The target is a RelE/StbE family addiction module toxin from Bacteroidota.

Target sequence: MNDIEEQEEHLYELYYATIFKKELKKFKKQAEKIKKILAVVKLLEKGGVSEIPKKMKPHMLIGQYQGCLECHIEGDLLLIWQQDDEEMVIVLERLGSHLELFSK

Starting antibody Fv, numbered sequentially along each chain: VH: QVQLVQSGAEVKKPGSSVKVSCKASGGTSDNFSFSWVRQAPGQGLEYLGWISHKSGTTKYNEKFKGRVTITADKSTSTAYMELSSLRSEDTAVYYCARQYLNPELMTAPRYWGQGTMVTVSS VL: DVVMTQSPLSLPVTLGQPASISCRSSQSVTDSDGEIHLYWFQQRPGQSPRRLIYKGSSRTSGVPDRFSGSGSGTDFTLKISRVEAEDVGVYYCMQIRQEPFTFGQGTKLEIK

Predicted structure:
Amino acid sequence: MNDIEEQEEHLYELYYATIFKKELKKFKKQAEKIKKILAVVKLLEKGGVSEIPKKMKPHMLIGQYQGCLECHIEGDLLLIWQQDDEEMVIVLERLGSHLELFSK
Amino acid sequence: QVQLVQSGAEVKKPGSSVKVSCKASGGTSDNFSFSWVRQAPGQGLEYLGWISHKSGTTKYNEKFKGRVTITADKSTSTAYMELSSLRSEDTAVYYCARQYLNPELMTAPRYWGQGTMVTVSS
Amino acid sequence: DVVMTQSPLSLPVTLGQPASISCRSSQSVTDSDGEIHLYWFQQRPGQSPRRLIYKGSSRTSGVPDRFSGSGSGTDFTLKISRVEAEDVGVYYCMQIRQEPFTFGQGTKLEIK
């Protein structure tokens, strides 16, 4: 019996920046937002930016976040990450409002 | 798909040196290091050190202090490990490997070369 | 140096039966943020090592789901739910919490 199957459904290894962990904890008591955040993170783990729905406007950043990608989880809730397609690594960098992530 | 191709097997006398090469193919990423790991016949894996592709920063296992030198040529995507003052105990397969590295994060080796057998005998 | 101690060092198993390999570190390889710097590798006879598990419990892409990792702090386990003939080889745990990075001694899995 050949067990071919269990091809990994995750292409990327996920890692978390320290500041991302702190920012995620701010949503601890907001069950609906946590659900949406984790759903997007799971999509990133599965196949990276190509898994993110177009309505979430995934795109490359410039300036202070040069080399990062971003998407809009909902409204003014942004997720910023790095993606390396050779090492198959995603580093979750920041999570928050536009004001919080881009002020100063 | 990263591939690492190492130089061929070597037979050396005690007291001499060996330099093993490891060429990475196809990549444009800067965020990785080359690592060197050896395995004596019938024995386990032993970490020698690493070099950052981007910065050239090196770290060595103190056990090999003064005998191992790890270098790289960024233009050819090739790393080198030189081991000097060879002893019979240095007989081993020497692996290069590659892992993700940025200033805040290092992973364990994901991509491995085929290994290079170095035999030290009189 | 962080010493990684594996048990057992030799593991004969019957095809289709489970296998379990223990790895203990001399100090925590889980950092204060809860990140686990413990990895598992498989080395089939005559081959280079292959990474199976990263961050203690996550499977590397392409690794069958019969492999699972667990543990935190200093105590870690690799399990194979149903051993197949292709699983023959030596299994190593590795820590990257502290330089120099270190491996366990290896556990040789054989079909009896």
């Amino acid at each position: 019996m050949n067990d071919i199957e269990e091809q990994e459904e995750h292409l990327y290894e996920l890692y978390y920046a320290t500041i991302f962990k702190k920012e995620l904890k701010k949503f601890k008591k907001q069950a609906e937002k946590i659900k949406k955040i984790l759903a997007v993170v799971k999509l990133l783990e599965k196949g990276g930016v190509s898994e993110i729905p177009k309505k979430m406007k995934p795109h490359m950043l410039i300036g202070q976040y040069q080399g990062c990608l971003e998407c809009h989880i909902e409204g003014d809730l942004l997720l910023i990450w790095q993606q390396d397609d050779e090492e198959m690594v995603i580093v979750l960098e920041r999570l928050g409002s536009h004001l919080e992530l881009f002020s100063k | 798909q990263v591939q690492l191709v190492q130089s061929g097997a070597e037979v050396k006398k005690p007291g001499s040196s060996v330099k093993v090469s490891c060429k990475a193919s196809g990549g444009t990423s800067d965020n990785f290091s080359f690592s060197w790991v050896r395995q004596a016949p019938g024995q386990g894996l032993e970490y020698l050190g690493w070099i950052s592709h981007k910065s050239g920063t090196t770290k060595y296992n103190e056990k090999f202090k003064g005998r191992v030198t790890i270098t790289a040529d960024k233009s050819t995507s090739t790393a080198y490990m030189e081991l000097s003052s060879l002893r019979s105990e240095d007989t081993a397969v020497y692996y290069c490997a590659r892992q993700y590295l940025n200033p805040e994060l290092m992973t364990a080796p994901r991509y491995w070369g085929q290994g290079t057998m170095v035999t030290v005998s009189s | 140096d962080v010493v990684m101690t594996q048990s057992p060092l030799s593991l004969p198993v019957t095809l289709g039966q489970p296998a379990s390999i223990s790895c203990r570190s001399s100090q925590s390889v889980t950092d204060s943020d809860g990140e686990i710097h413990l990895y598992w590798f498989q080395q089939r006879p005559g081959q280079s090592p292959r990474r199976l598990i990263y961050k203690g419990s996550s499977r590397t892409s392409g690794v069958p789901d019969r492999f699972s990792g667990s543990g935190s702090g200093t105590d870690f386990t690799l399990k194979i739910s149903r051993v197949e003939a292709e699983d023959v080889g030596v299994y190593y745990c590795m820590q990257i919490r502290q330089e120099p990075f270190t491996f366990g001694q290896g556990t040789k899995l054989e079909i009896k």

All structures here are computer models, and the effects on binding are predicted from them rather than measured.

## Round 1: VH G26I, VL Y54R and VL R59E

VH G26 grazes target E86, framework residue VL Y54 rests against target E13, and VL R59 has no lasting contact. With G26I, Y54R and R59E together, the design ranks lower and is set aside. I26 meets E86 and R54 hydrogen bonds to the target L14 backbone, but VH R110 leaves target M88 and VH Y111 loses its bond to the E86 backbone. Those losses may outweigh the gains, though no single substitution can be blamed.

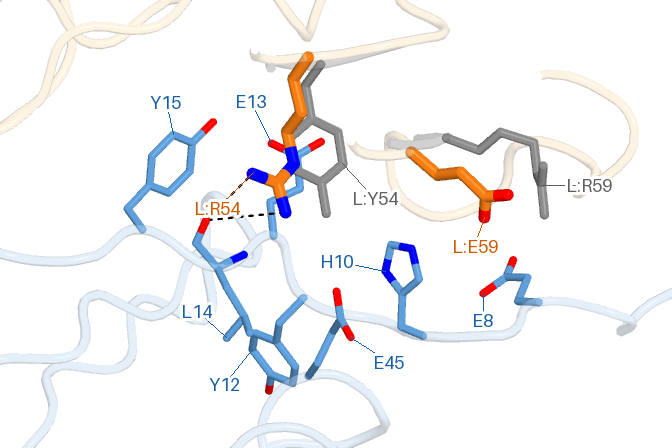
VL Y54R and R59E near target H10, E13 and L14, with old side chains gray, new ones orange and target residues blue. Each close-up shows one of several predicted models, with close polar atoms joined by dashes; the text counts only contacts that most of the models share.

## Round 2: VH Y100S

In CDR-H3, Y100 lies across target D84, E87, V89 and V91, and its backbone hydrogen bonds to E87. Serine here is predicted to diminish binding sharply, so tyrosine stays. The variant cannot be placed reliably on the target, probably because serine is too small to cover the valines.

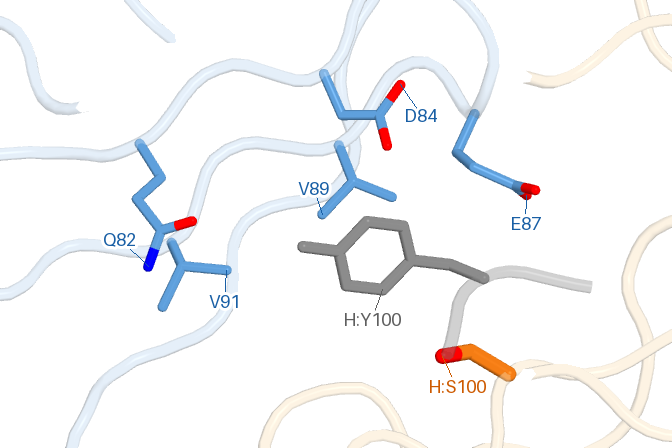
VH Y100S beside target D84, E87, V89 and V91.

## Round 3: VH Y100F

Y100F removes only the hydroxyl from the same ring. Predicted affinity increases, making this the best design so far. F100 keeps the tyrosine's contacts, while VH N102 gains a hydrogen bond to target Q82 and VH E104 settles against target A17. The partly hydrophobic patch seems to suit a ring with no polar group to bury.

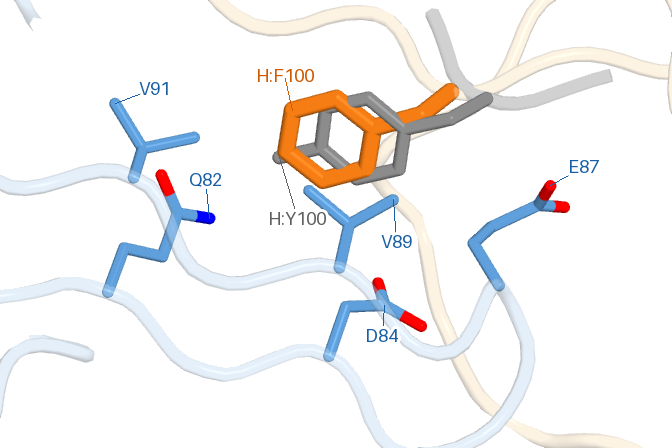
VH Y100F among target Q82, D84, E87, V89 and V91.

## Round 4: VL K55W

K55 in CDR-L2 hydrogen bonds to the backbone of target L14 and leans on target Y15. Tryptophan is predicted to destabilize the complex and is not kept. W55 still touches Y15, but the hydrogen bond goes, as does the packing of VH E104 against target A17 and VL E35 against target K21. Bulk apparently cannot replace lysine's flexible donor.

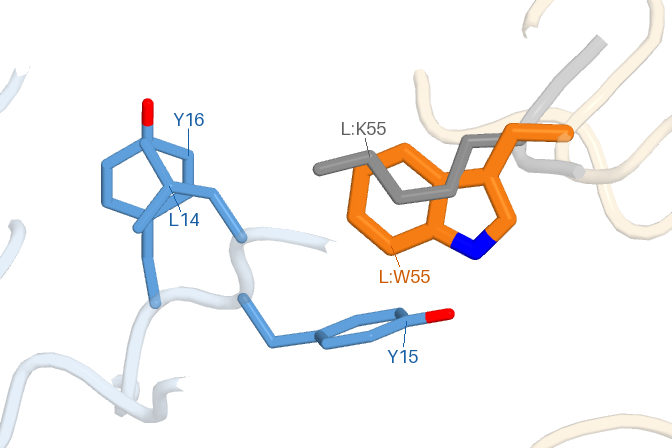
VL K55W next to target L14, Y15 and Y16.

## Round 5: VH S29K and VH E104G

S29 in CDR-H1 hydrogen bonds to target D84 and, through its backbone, to E86. E104 in CDR-H3 touches target A17 but sits near the like charge of target E93. Combining S29K and E104G leaves predicted affinity about level, and neither is retained. K29 holds on to E86 but not D84, and G104 makes no regular contact. Relief of charge repulsion may offset the losses.

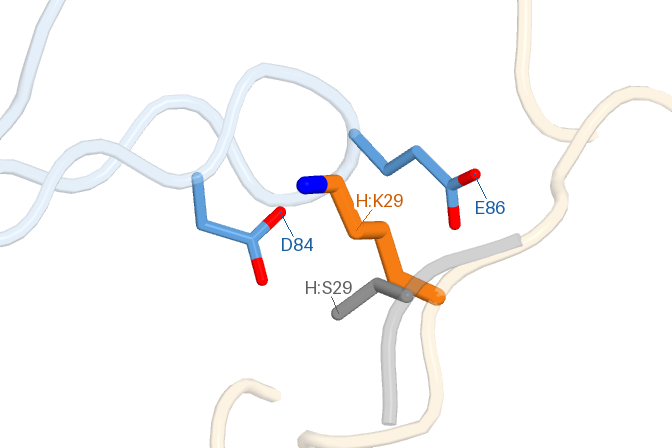
VH S29K with target D84 and E86.

## Round 6: VH G27R

G27 in CDR-H1 only brushes target E86. The arginine variant ranks about the same, so glycine remains. R27 hydrogen bonds to E86 through its backbone but forms no salt bridge, which may be why the added charge brings little.

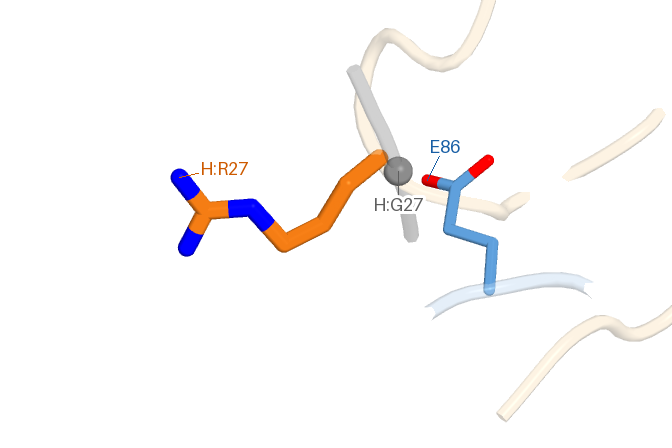
VH G27R beside target E86.

## Round 7: VL D33N

In the best design so far, D33 of CDR-L1 lies against target K21 in a salt bridge. Neutralizing it to asparagine has little predicted effect, and D33 stays. N33 hydrogen bonds to target T18 and, through its backbone, to K21, while VL E35 loses its packing with K21. The new bonds plausibly compensate for the missing charge pair.

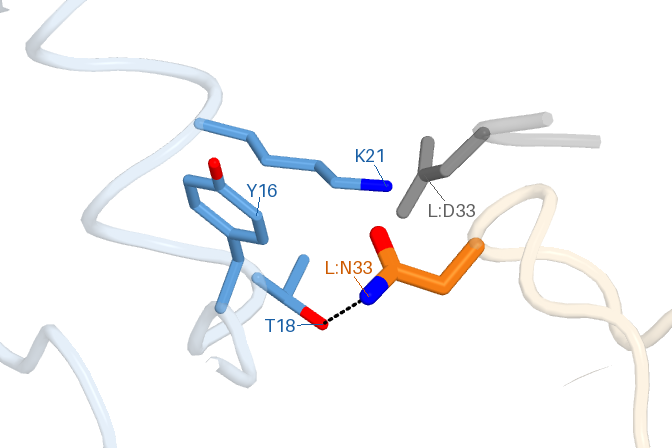
VL D33N near target Y16, T18 and K21.

## Round 8: VH Y111V

Y111, at the end of CDR-H3, hydrogen bonds to the target E86 backbone and rests on target E87. With valine the ranking hardly moves, and tyrosine is retained. V111 has no persistent target contact, suggesting that the tyrosine's interactions add little net stability.

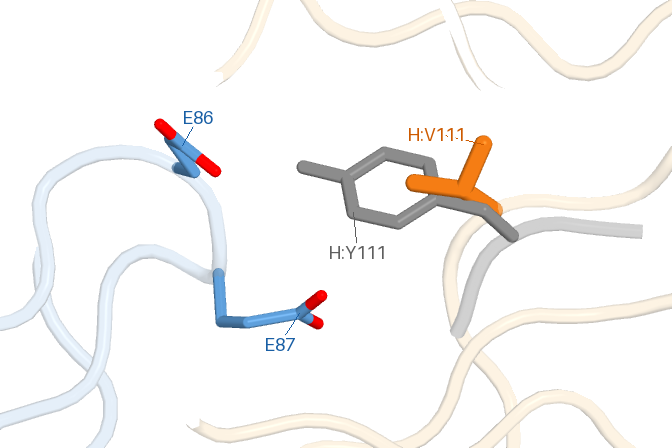
VH Y111V next to target E86 and E87.

## Round 9: VH L105I

L105 in CDR-H3 nestles against target Y15 and V91. Its isomer isoleucine is predicted to boost binding and is carried forward. I105 touches the same residues, but neighboring VH E104 now hydrogen bonds to the side chain and backbone of target T18 and is clear of target E93. Branching closer to the backbone may hold the loop in a more suitable shape.

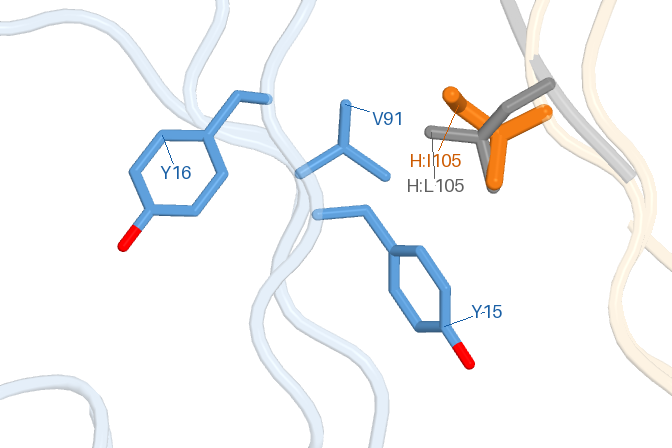
VH L105I with target Y15, Y16 and V91.

## Round 10: VH G27E, VH R98S and VH F100L

G27 skims target E86, R98 in CDR-H3 forms salt bridges with target E86 and E87, and F100 covers the patch around target V89 and V91. Under G27E, R98S and F100L, predicted affinity decreases steeply, and all are dropped. No dependable bound arrangement emerges. Losing the salt bridges, losing the ring and placing an acid near E86 could each contribute.

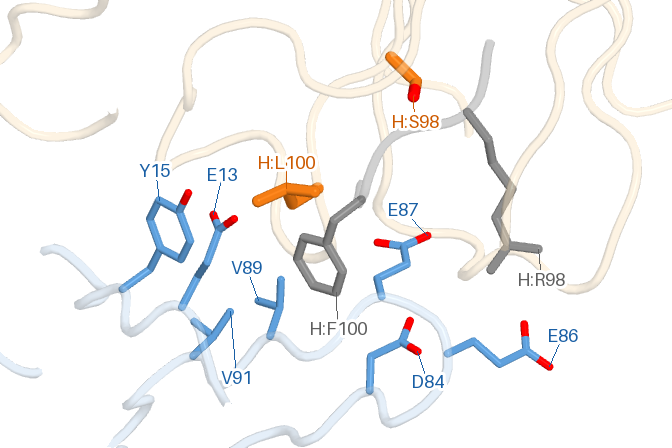
VH F100L and R98S near target D84, E86, E87, V89 and V91.

## Round 11: VL E35Q

E35 in CDR-L1 forms a salt bridge with target K21. Glutamine leaves predicted binding essentially unchanged and is not adopted. Q35 makes only glancing contact with target Y15, Y16 and K21, and VH F100 loses its backbone bond to target E87. VL D33, which also pairs with K21, may make this charge dispensable.

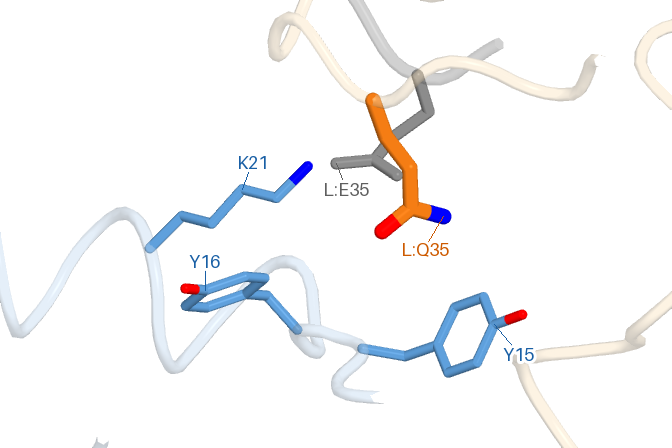
VL E35Q beside target Y15, Y16 and K21.

## Round 12: VH G26Y and VH F100S

G26Y adds a ring at the fringe of target E86, while F100S removes the one covering target V89 and V91. The pair ranks far lower and is discarded. S100 contacts only target E87, Y26 finds no stable partner, and the antibody shifts, breaking the contacts of VH S29 and R98 with E86. Given round 2, serine at position 100 is the likely main cause.

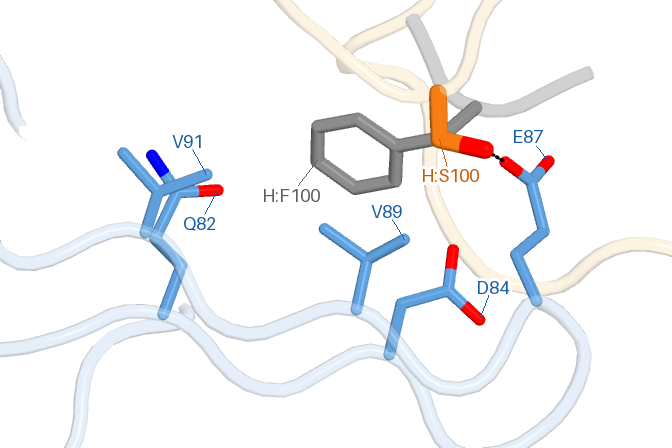
VH F100S among target D84, E87, V89 and V91.

## Round 13: VL D33Q

D33Q replaces an acid paired with target K21 by a longer, neutral amide. The complex is predicted to be about as stable, so aspartate stays. Q33 trades the salt bridge for a backbone hydrogen bond to K21. As with asparagine, the charge seems optional while VL position 35 is acidic.

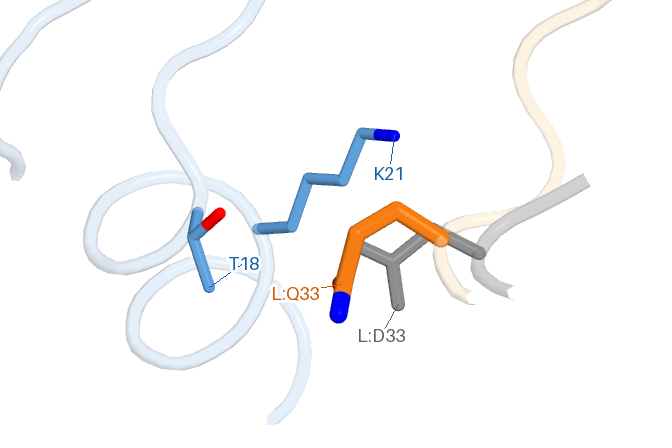
VL D33Q with target T18 and K21.

## Round 14: VH Q99G and VL E35D

VH Q99 in CDR-H3 scarcely reaches target E87, and VL E35 pairs with target K21. Together, Q99G and E35D are predicted to stabilize the complex, and both enter the best design so far. D35 keeps the salt bridge and G99 remains marginal, so the contacts do not explain the gain or show which substitution supplies it.

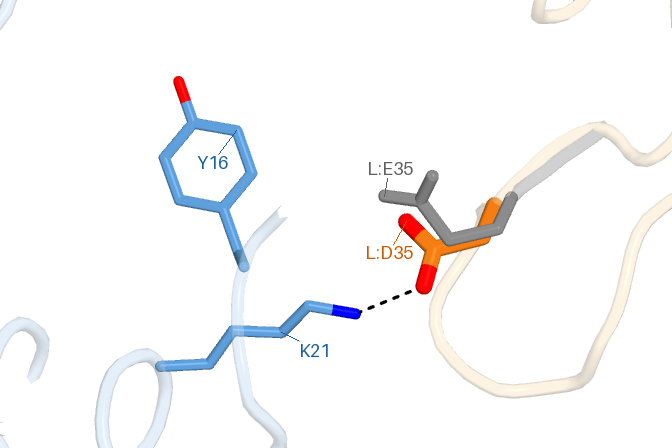
VL E35D near target Y16 and K21.

## Round 15: VH G99S

G99S gives a small side chain to the glycine at the edge of target E87. Predicted affinity holds steady, and G99 is kept. Serine makes equally faint contact, so the flexibility peculiar to glycine does not appear necessary here.

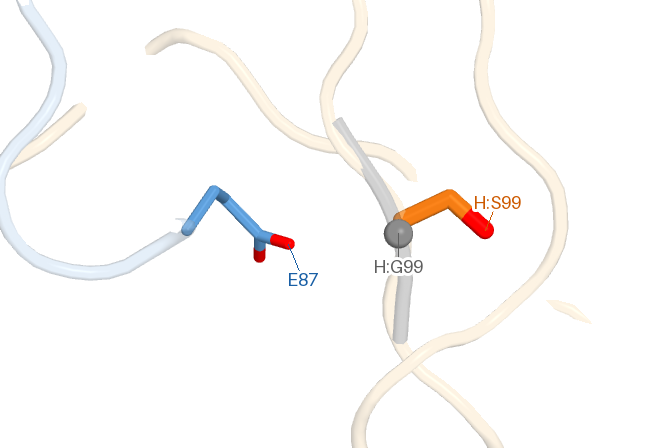
VH G99S next to target E87.

## Round 16: VL Y54K

Y54K puts a positive charge where the framework tyrosine leans on target E13. It is predicted to diminish binding and is left out. K54 does form a salt bridge with E13, and VL R51 gains one with target E87. However, VH R110 loses its own bridge to E13, VH F100 its backbone bond to E87, and VH S29 its packing against target E86. Another cation near VL R51, VL K55 and VH R110 may unsettle more than it adds, which would also fit Y54R in round 1.

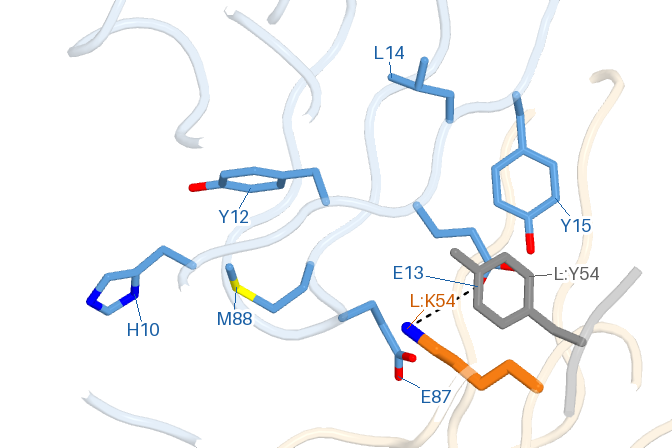
VL Y54K with target E13, L14, Y15, E87 and M88.

## Round 17: VH Y111H

Y111 now lies against target E86 and E87 and still bonds to the E86 backbone. Histidine ranks about equally, so tyrosine remains. H111 preserves the hydrogen bond without the packing, and the backbone bond from VH F100 to E87 disappears. As with valine, the position looks tolerant.

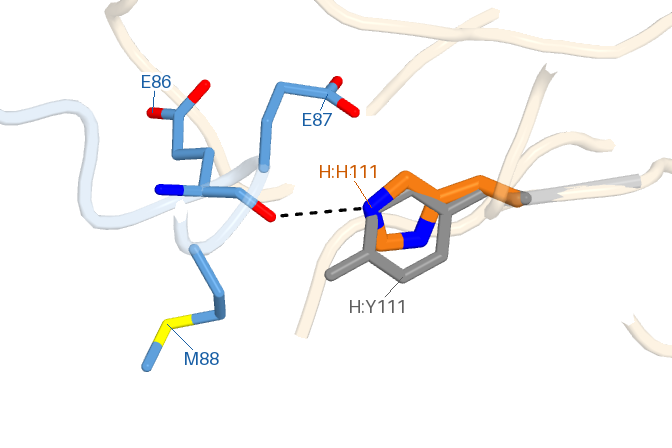
VH Y111H beside target E86, E87 and M88.

## Round 18: VH T57D, VL Y54S and VL T60V

VH T57 in CDR-H2 has no consistent target contact, VL Y54 rests on target E13, and VL T60 in CDR-L2 just brushes it. With T57D, Y54S and T60V, predicted affinity increases, and all are kept. S54 hydrogen bonds to E13 and VL Y39 to target Y15, while D57 and V60 stay peripheral. VH R110 gives up its E13 salt bridge and its bond to the target E87 backbone, lying against E87 instead. A small neutral donor may suit E13, but the substitutions' effects cannot be separated.

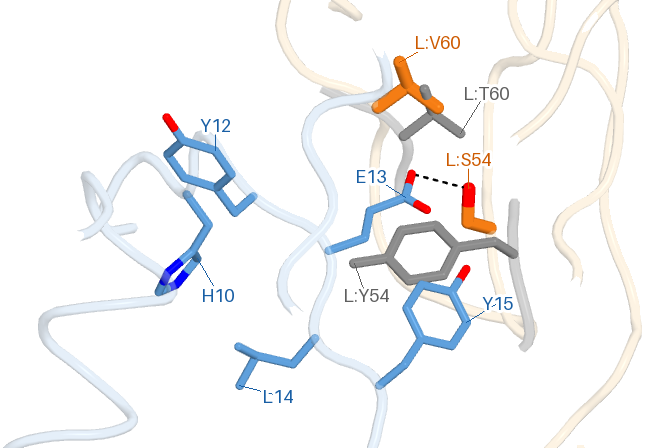
VL Y54S and T60V near target H10, E13 and Y15.

## The best design and what the predictions favor

The round 18 design is the best overall and ranks far higher than the start. It carries VH T57D, Q99G, Y100F and L105I with VL E35D, Y54S and T60V.

Final sequence: VH: QVQLVQSGAEVKKPGSSVKVSCKASGGTSDNFSFSWVRQAPGQGLEYLGWISHKSGDTKYNEKFKGRVTITADKSTSTAYMELSSLRSEDTAVYYCARGFLNPEIMTAPRYWGQGTMVTVSS VL: DVVMTQSPLSLPVTLGQPASISCRSSQSVTDSDGDIHLYWFQQRPGQSPRRLISKGSSRVSGVPDRFSGSGSGTDFTLKISRVEAEDVGVYYCMQIRQEPFTFGQGTKLEIK

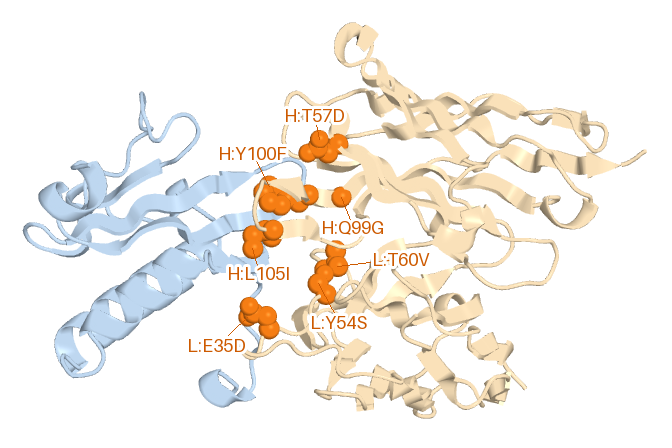
The whole final complex, with the target pale blue, the binder pale orange and side chains that differ from the start as orange spheres.

Above all, the predictions favor an aromatic ring at VH 100 over target V89 and V91, with phenylalanine ahead of tyrosine. Beside it, they prefer isoleucine to leucine at VH 105 against target Y15 and V91. The acidic target residues D84, E86 and E87 are met by hydrogen bonds from VH T28 and S29 and salt bridges from VH R98, although that arginine is never varied alone.

In VL, they favor lysine at 55 to reach the target L14 backbone. Acids at 33 and 35 pair with target K21, and either can be neutralized singly at little predicted cost. Target E13 is served by VL R51 and a neutral residue at VL 54. VL S54, VL D35 and VH G99 improve the ranking only as members of combinations, while VH 111 tolerates both replacements tried.

The predictions argue against serine at VH 100, tryptophan at VL 55 and a positive charge at VL 54, even when it makes a new salt bridge.